# Reading a minibinder's interface with a rubrerythrin domain

A tryptophan, bulkiest of the amino acids, sits in the target's first helix, at one edge of a site that mixes aromatic, aliphatic and charged side chains. The target is a rubrerythrin diiron-binding domain-containing protein from a Bacillota bacterium, and its partner is an 86-residue minibinder. All structures and binding effects described here come from computation, and none from measurement.

Target sequence: MSQWHDYFKELAHKILGYITDETVASLYYQQLAILAPSREDREILAQLATDEARHAANFREVYRQITGQEARRSPTSPPKNLSYQQAIRQRILAESNDFMKYGDDFLTAPDMYLRSLFYKTGASEAQHGMSLSLLLCKPQENLRESKK

Starting binder: MDEKKRKEAEKIALEIFNEIKKEYGDDVEKALAAAFGMNSAQAARMVVYYFEANDIDDPTRENVLEALKKSGVLEKLEEELKRLEE

Folding the sequences together gives this model.
């Protein structure tokens, strides 16, 4: 059995997980945008939600390309019991981990199409980590003392 | 799938793209670049993705065409070609 056969079978399963992860992240950023203490924060988080939805859509295309089937939409529950600030901190770490994860996928991809997909997705996650860090470093407006 | 069969599948996929080029000319390369960031030779490899993941070992034209259809490659190419005709 060829090295490509094993790679693409494993990739199909992995991509299903990525679609779920990116979809959940998009929904989470939409919820955080509602809780944002300023219009600027809300607009940043809404953009992140849009980016994550685009990542999920790109992965759905690859899933169809590999399997010939549409990915089944999984039911998802957004995380709860975190304050706004705690959620932003958690997302920074998650985005940083995703950058490394997609970097590993970039390094093992067999051609420039898949390498480009994983590089651009990972770079986007790194930018998200930086954008989220800005939300914690904004002293100009008194952050609302909203603890949840 | 062995290397010889993979190259045959890619060759057949490229032939299909070249047949489409007879009608649409260079717009096929522009459409593939817009849709996938690939030229036609690179896009032909997407058939191999499908074959490897779906345990298809016989690179017949029928199987290659079915792969291009089921993978969504032809659908997205057609969408981009329509945009270029505007």
């Amino acid at each position: 059995m060829s090295q490509w056969h094993d790679y693409f079978k494993e990739l199909a399963h992995k991509i299903l997980g990525y679609i779920t992860d990116e979809t959940v992240a998009s929904l989470y950023y939409q919820q955080l945008a509602i809780l944002a203490p300023s219009r600027e924060d809300r607009e940043i988080l809404a953009q992140l939600a849009t980016d994550e939805a685009r990542h999920a859509a790109n992965f759905r295309e690859v899933y169809r390309q590999i399997t010939g089937q549409e990915a089944r939409r999984s039911p998802t529950s957004p995380p709860k019991n975190l304050s706004y600030q705690q959620a932003i901190r958690q997302r920074i770490l998650a985005e940083s981990n995703d950058f490394m994860k997609y970097g590993d996928d970039f390094l093992t991809a067999p051609d420039m199409y898949l390498r480009s997909l994983f590089y651009k997705t990972g770079a986007s996650e790194a930018q998200h980590g930086m954008s989220l860090s800005l939300l914690l470093c904004k002293p100009q407006e008194n952050l609302r003392e909203s603890k949840k | 799938m062995d290397e010889k069969k993979r190259k045959e599948a890619e060759k057949i996929a490229l032939e299909i793209f070249n047949e489409i080029k007879k009608e649409y000319g260079d717009d096929v390369e522009k459409a593939l670049a817009a849709a996938f960031g690939m030229n036609s030779a690179q896009a032909a490899r997407m058939v191999v993705y499908y074959f490897e993941a779906n345990d298809i070992d016989d690179p017949t034209r029928e199987n290659v065409l079915e792969a291009l259809k089921k993978s969504g490659v032809l659908e997205k190419l057609e969408e981009e070609l329509k945009r270029l005709e505007e």

Initially, the binder's third helix lies across the target's Trp4, Phe8, Ile66 and Tyr113, while its fifth offers charged partners to target Glu61 and Arg64. Each candidate is compared with the working design, the best so far.

## The third helix and its surroundings

Should A53E/E75A be adopted, the target is predicted to be held far more weakly. Binder Ala53 packs against target Ile66, and binder Glu75 forms a salt bridge with target Arg64. The candidate puts a charge at a nonpolar contact and removes an ion pair. It has no reliable modelled pose, and this result alone cannot divide the blame.

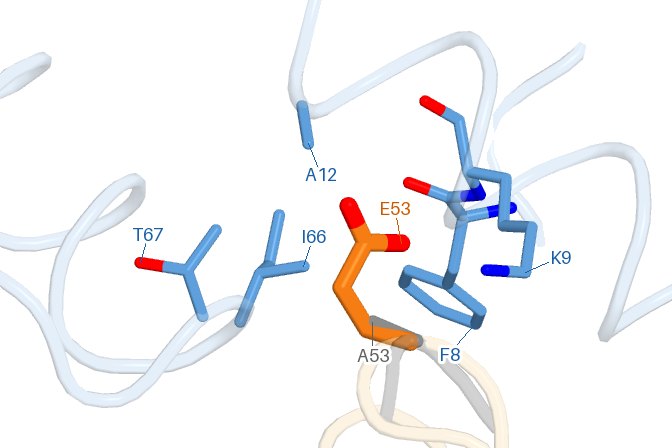
A53E laid onto the earlier pose near target Phe8, Lys9 and Ile66, with the old side chain gray, the new one orange and target residues blue. In every panel, a dashed line is a polar contact in that particular model; a bond that most other predictions lack is treated as absent in the text.

M1I is predicted to impair binding. The binder's first residue only grazes target Ser2, and with isoleucine there the complex cannot be placed with confidence. So faint a contact does not explain the loss.

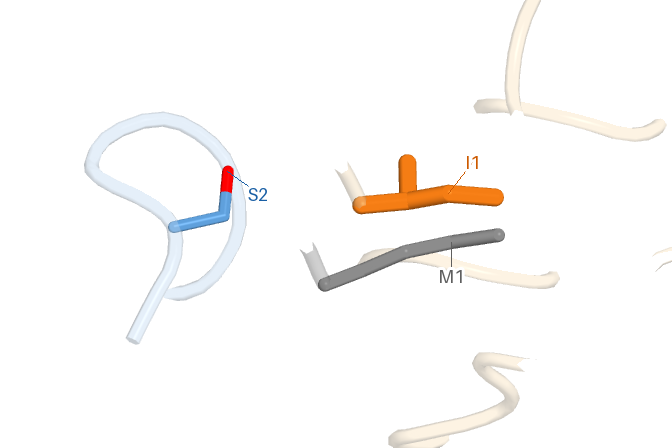
M1I beside target Ser2.

The Y50L/G72H candidate is predicted to bind much less strongly than the working design. Binder Tyr50 rests on target Thr67 and Gly68, at the end of a helix, while binder Gly72 brushes target Arg64. Losing a flat ring or crowding a loop could each explain why no dependable pose emerges.

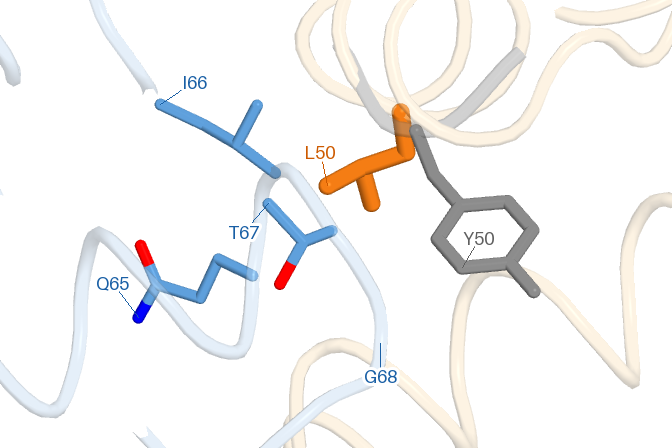
Y50L laid onto the earlier pose beside target Gln65, Ile66, Thr67 and Gly68.

Assuming the binder acquires A53E alone, the complex is expected to be far less stable. This swap is therefore enough to unsettle the pose, even with binder Glu75 intact. A carboxylate pressed against target Ile66 would shed water and get little in return, which is the likely cost.

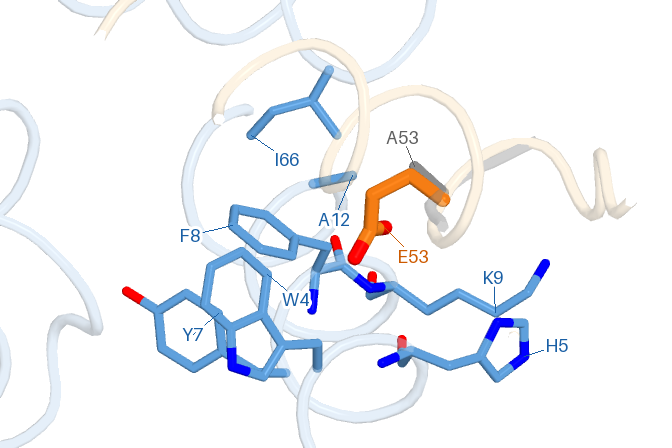
A53E laid onto the earlier pose among target residues including His5, Phe8, Lys9 and Ile66.

## Polar side chains around the rim

The modelled interface after D55Y/K70Y is plausibly much less stable. Binder Asp55, in a loop, hydrogen-bonds to target His5 and pairs with target Lys9; binder Lys70 lightly touches target Arg64 and Gly68. The arrangement of the two chains becomes uncertain. Either new ring might be too bulky, but their effects cannot be separated.

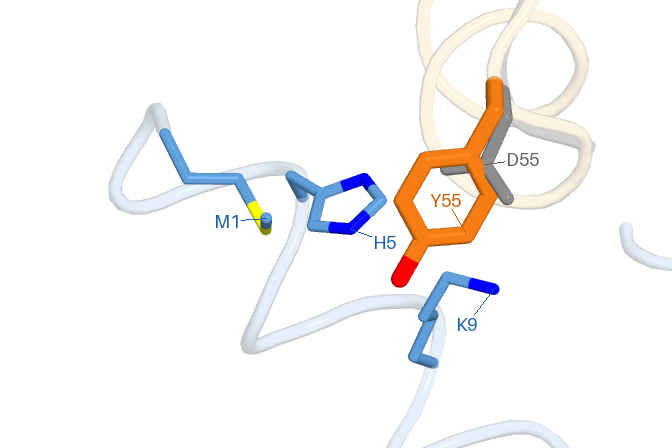
D55Y laid onto the earlier pose near target Met1, His5 and Lys9.

Should K69H/K70M be adopted, the predicted hold on the target is far weaker. Both lysines belong to the binder's fourth helix and only skim the target, around Arg64 and Gly68. These contacts do not account for the loss of a trustworthy pose. Like all the swaps so far, these two are left behind.

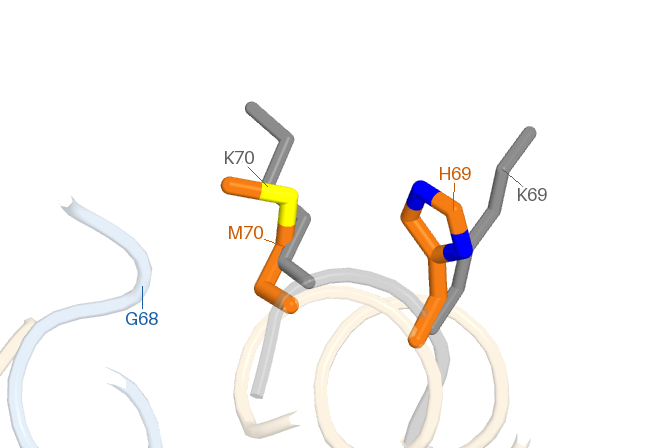
K69H/K70M laid onto the earlier pose near target Gly68.

D55S is predicted to improve binding, and it enters the working design. Binder Ser55 gives up the aspartate's hydrogen bond to target His5 and its salt bridge with target Lys9, keeping only a faint touch on His5. The contacts do not explain the gain. Exposed salt bridges often contribute little, and a small, neutral side chain may simply fit this loop more easily.

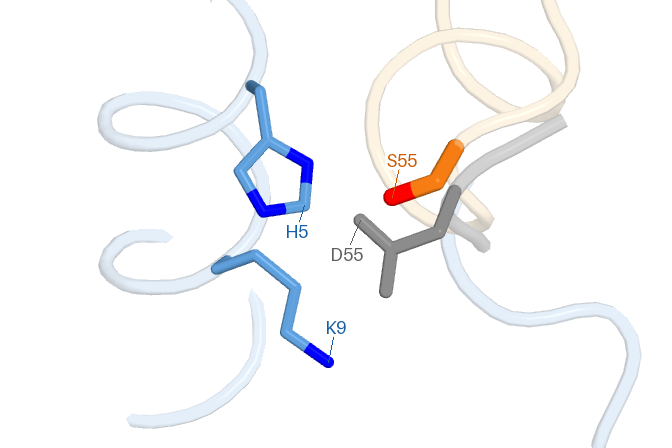
D55S beside target His5 and Lys9.

## The third helix against the target's nonpolar patch

The M46W candidate is predicted to bind more strongly than the working design, and replaces it. Binder Met46 packs only on target Gln65. Tryptophan keeps that contact, reaches target Phe8, Ile66, Tyr113 and Leu114, and hydrogen-bonds to target Asp111. A broad ring with an NH donor seems well suited to a greasy patch bordered by an acid.

Its neighbors adjust as well. Binder Phe36 gains packing on target Gln65, while binder Tyr49 loses its packing on target Ile66 and Tyr113 and its hydrogen bond to Asp111.

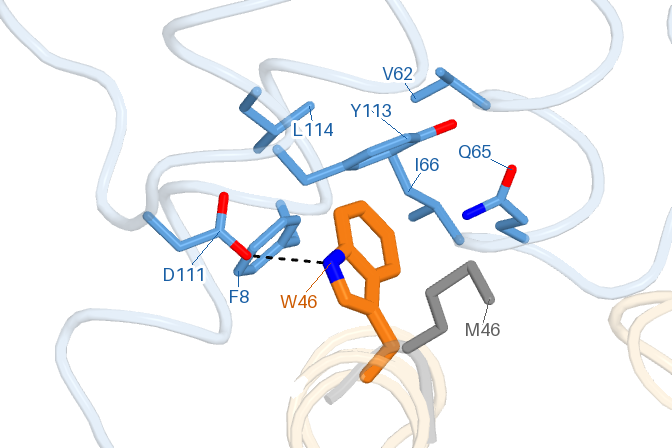
M46W among target Phe8, Val62, Gln65, Ile66, Asp111, Tyr113 and Leu114.

Assuming the binder acquires E52V, the modelled complex is far less stable. Binder Glu52 packs on target Trp4 and hydrogen-bonds to target Ser2, with a backbone-mediated bond to target His5. The candidate yields no convincing pose, perhaps because valine is too short to lie along the ring and has no polar tip.

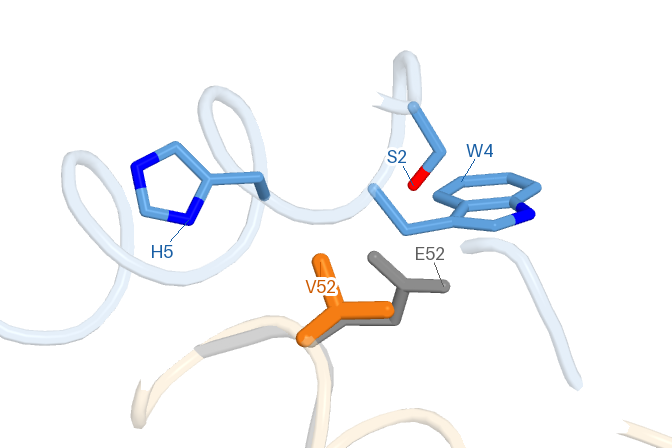
E52V laid onto the earlier pose beside target Ser2, Trp4 and His5.

The computed interface after A53V is plausibly more stable, and the swap is kept. By now binder Ala53 only grazes target His5, Phe8, Lys9 and Ile66. Valine packs against target Phe8, Ile66 and Thr67, and a backbone hydrogen bond links it to target Lys9. Taken with the glutamate result, this suggests a small hollow that welcomes extra carbon but not a longer, charged side chain.

Elsewhere, binder Trp46 trades target Phe8 for Val62, binder Arg6 settles on target Trp4, and binder Phe36 gains a backbone hydrogen bond with target Tyr113.

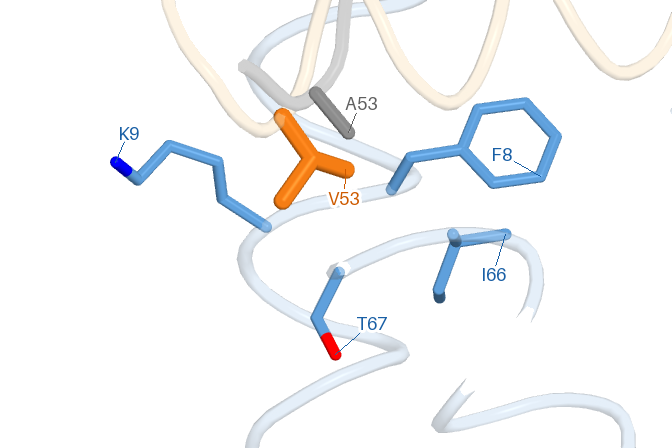
A53V with target Phe8, Lys9, Ile66 and Thr67.

## Around the end of the target's Gln65 helix

Should Y50K be adopted, the target is expected to be held much more weakly. Binder Tyr50 covers target Thr67 and Gly68, and since glycine has no side chain, a ring can lie close to the backbone there. Flexible, charged lysine presumably cannot supply that surface, and no firm pose is found.

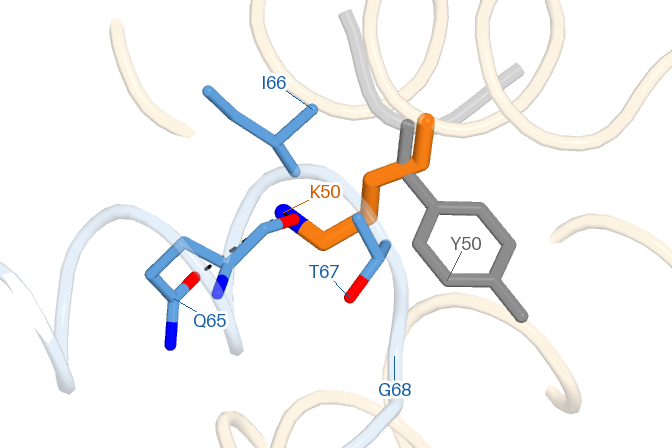
Y50K beside target Gln65, Ile66, Thr67 and Gly68.

N54D is expected to impair binding severely. Binder Asn54 hydrogen-bonds to the backbone of target Ile66 and Thr67, where the end of the helix is likely to expose carbonyl oxygens. Aspartate has almost the same shape but cannot donate a hydrogen bond, and its charge would repel those oxygens. That may be why the pose becomes unreliable.

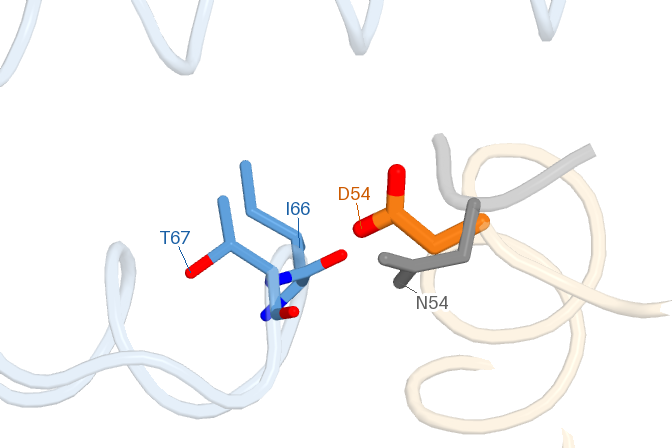
N54D laid onto the earlier pose beside target Ile66 and Thr67.

The E75I candidate is predicted to bind about as strongly as the working design, which stays unchanged. The salt bridge to target Arg64 disappears, and isoleucine finds no lasting contact. Binder Phe36 also loses its backbone bond with target Tyr113. Neither interaction appears essential.

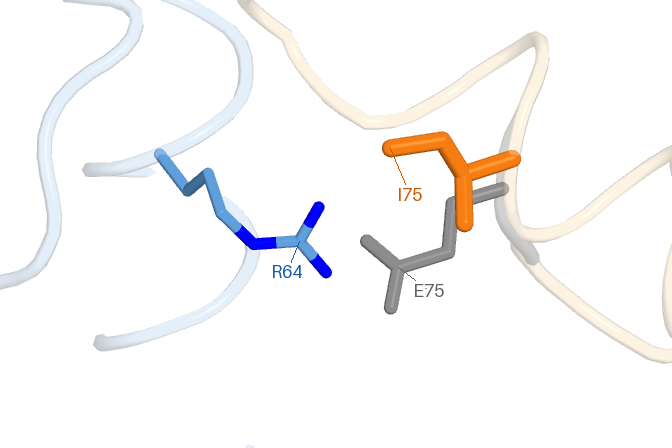
E75I near target Arg64.

Assuming the binder acquires S71K, the complex is expected to be much less stable. Binder Ser71, in the fourth helix, packs against target Gln65. A long lysine may have no room at such a close approach, which would explain why the binder's position is no longer well defined.

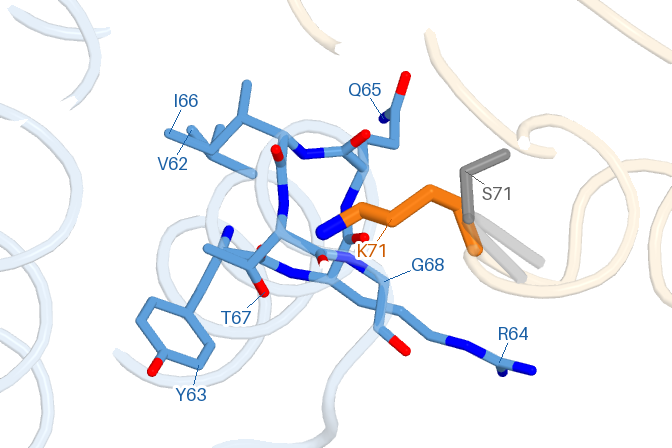
S71K laid onto the earlier pose along target Val62 through Gly68.

The modelled interface after Y50L alone is plausibly far less stable. Even without the earlier accompanying change to binder Gly72, no secure pose results. Leucine is nonpolar, so greasiness alone seems unable to replace the tyrosine over target Thr67 and Gly68.

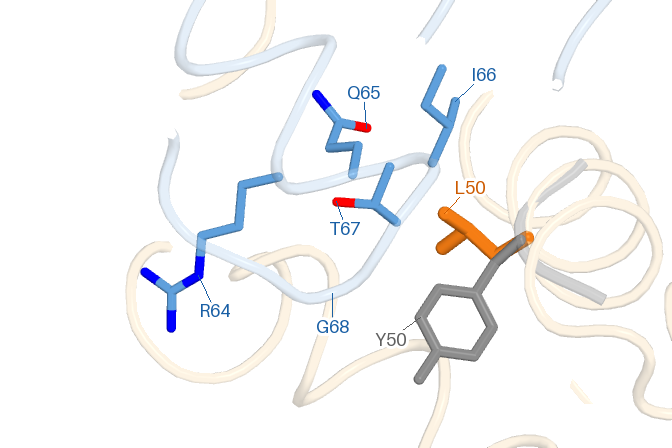
Y50L laid onto the earlier pose along target Arg64 through Gly68.

## The flanks of the central patch

Should R45M be adopted, the modelled grip on the target is weaker, so the arginine stays. Binder Arg45 only brushes target Asp111, and methionine makes no steady contact. Binder Trp46 shifts from target Val62 back to Phe8, while binder Arg6 and Phe36 lose their packing on target Trp4 and Glu61, respectively. A positive charge near Asp111 may help seat the helix even without a salt bridge.

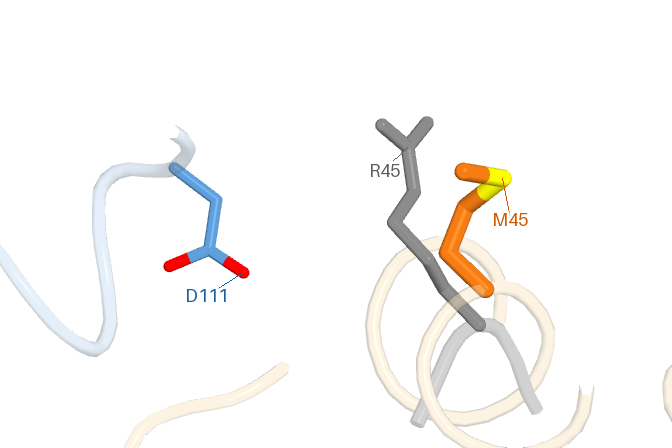
R45M near target Asp111.

F36Y/M38Q is expected to improve binding, and both swaps are carried forward. In the binder's second helix, Tyr36 preserves phenylalanine's packing on target Glu61 and Gln65 and adds a hydrogen bond to Glu61, though the backbone bond with target Tyr113 goes. In the adjoining loop, Gln38 exchanges methionine's packing on Tyr113 for a hydrogen bond to target Gln65. Both new side chains suit this polar flank, but neither can be credited individually.

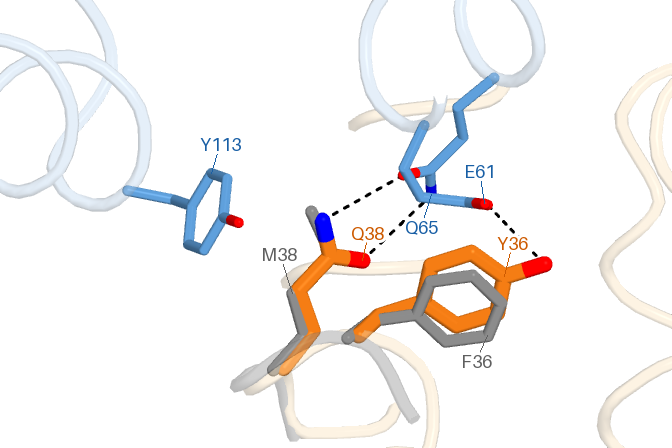
F36Y/M38Q with target Glu61, Gln65 and Tyr113.

The Y50I candidate is predicted to bind far less strongly than the working design. Binder Tyr50 now spans target Ile66, Thr67 and Gly68, and isoleucine leaves the pose unresolved. As with leucine and lysine, the missing feature may be the broad, flat ring.

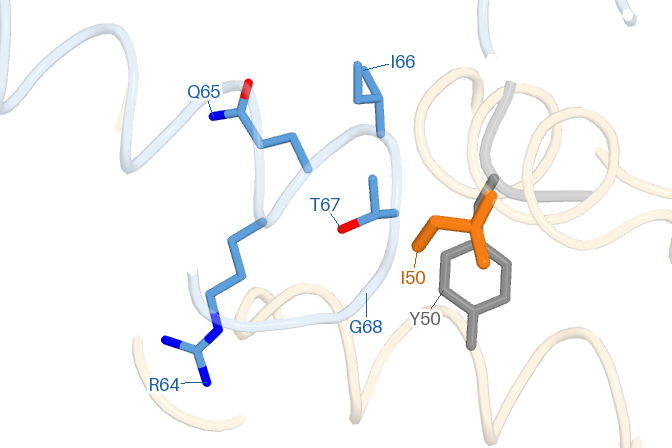
Y50I laid onto the earlier pose along target Arg64 through Gly68.

## The assembled interface

The best design overall carries F36Y/M38Q/M46W/A53V/D55S. It is predicted to bind far better than the starting binder, and its interface is modelled with confidence.

Final binder: MDEKKRKEAEKIALEIFNEIKKEYGDDVEKALAAAYGQNSAQAARWVVYYFEVNSIDDPTRENVLEALKKSGVLEKLEEELKRLEE

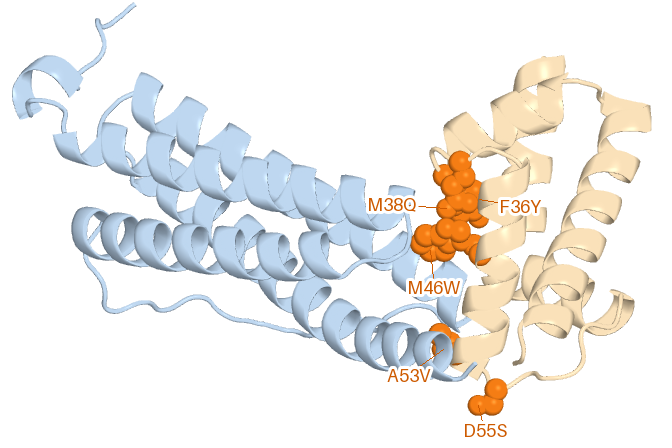
The whole final complex, with the target pale blue, the binder pale orange and the side chains that differ from the start as orange spheres.

The predictions favor an interface carried by the binder's third helix. Trp46 supplies a large ring against target Val62, Ile66, Tyr113 and Leu114, plus a donor for Asp111. Binder Tyr49, untested by swaps, packs on target Phe8 and again hydrogen-bonds to Asp111. Position 53 favors compact, nonpolar valine against target Phe8 and Ile66. Position 50 favors tyrosine over target Thr67 and Gly68, position 54 a neutral donor to the target backbone, and position 52 a long, polar-tipped side chain along target Trp4.

Around this core, the predictions favor serine at binder positions 55 and 71, arginine at 45, and the Tyr36 and Gln38 pair facing target Glu61 and Gln65. The salt bridge from binder Glu75 looks optional. They argue against acids at binder positions 53 and 54, valine at 52, lysine at 71, and leucine, isoleucine or lysine at 50. They also urge caution with binder Met1 and the Lys69 and Lys70 pair, where faint contacts do not mean that swaps are harmless.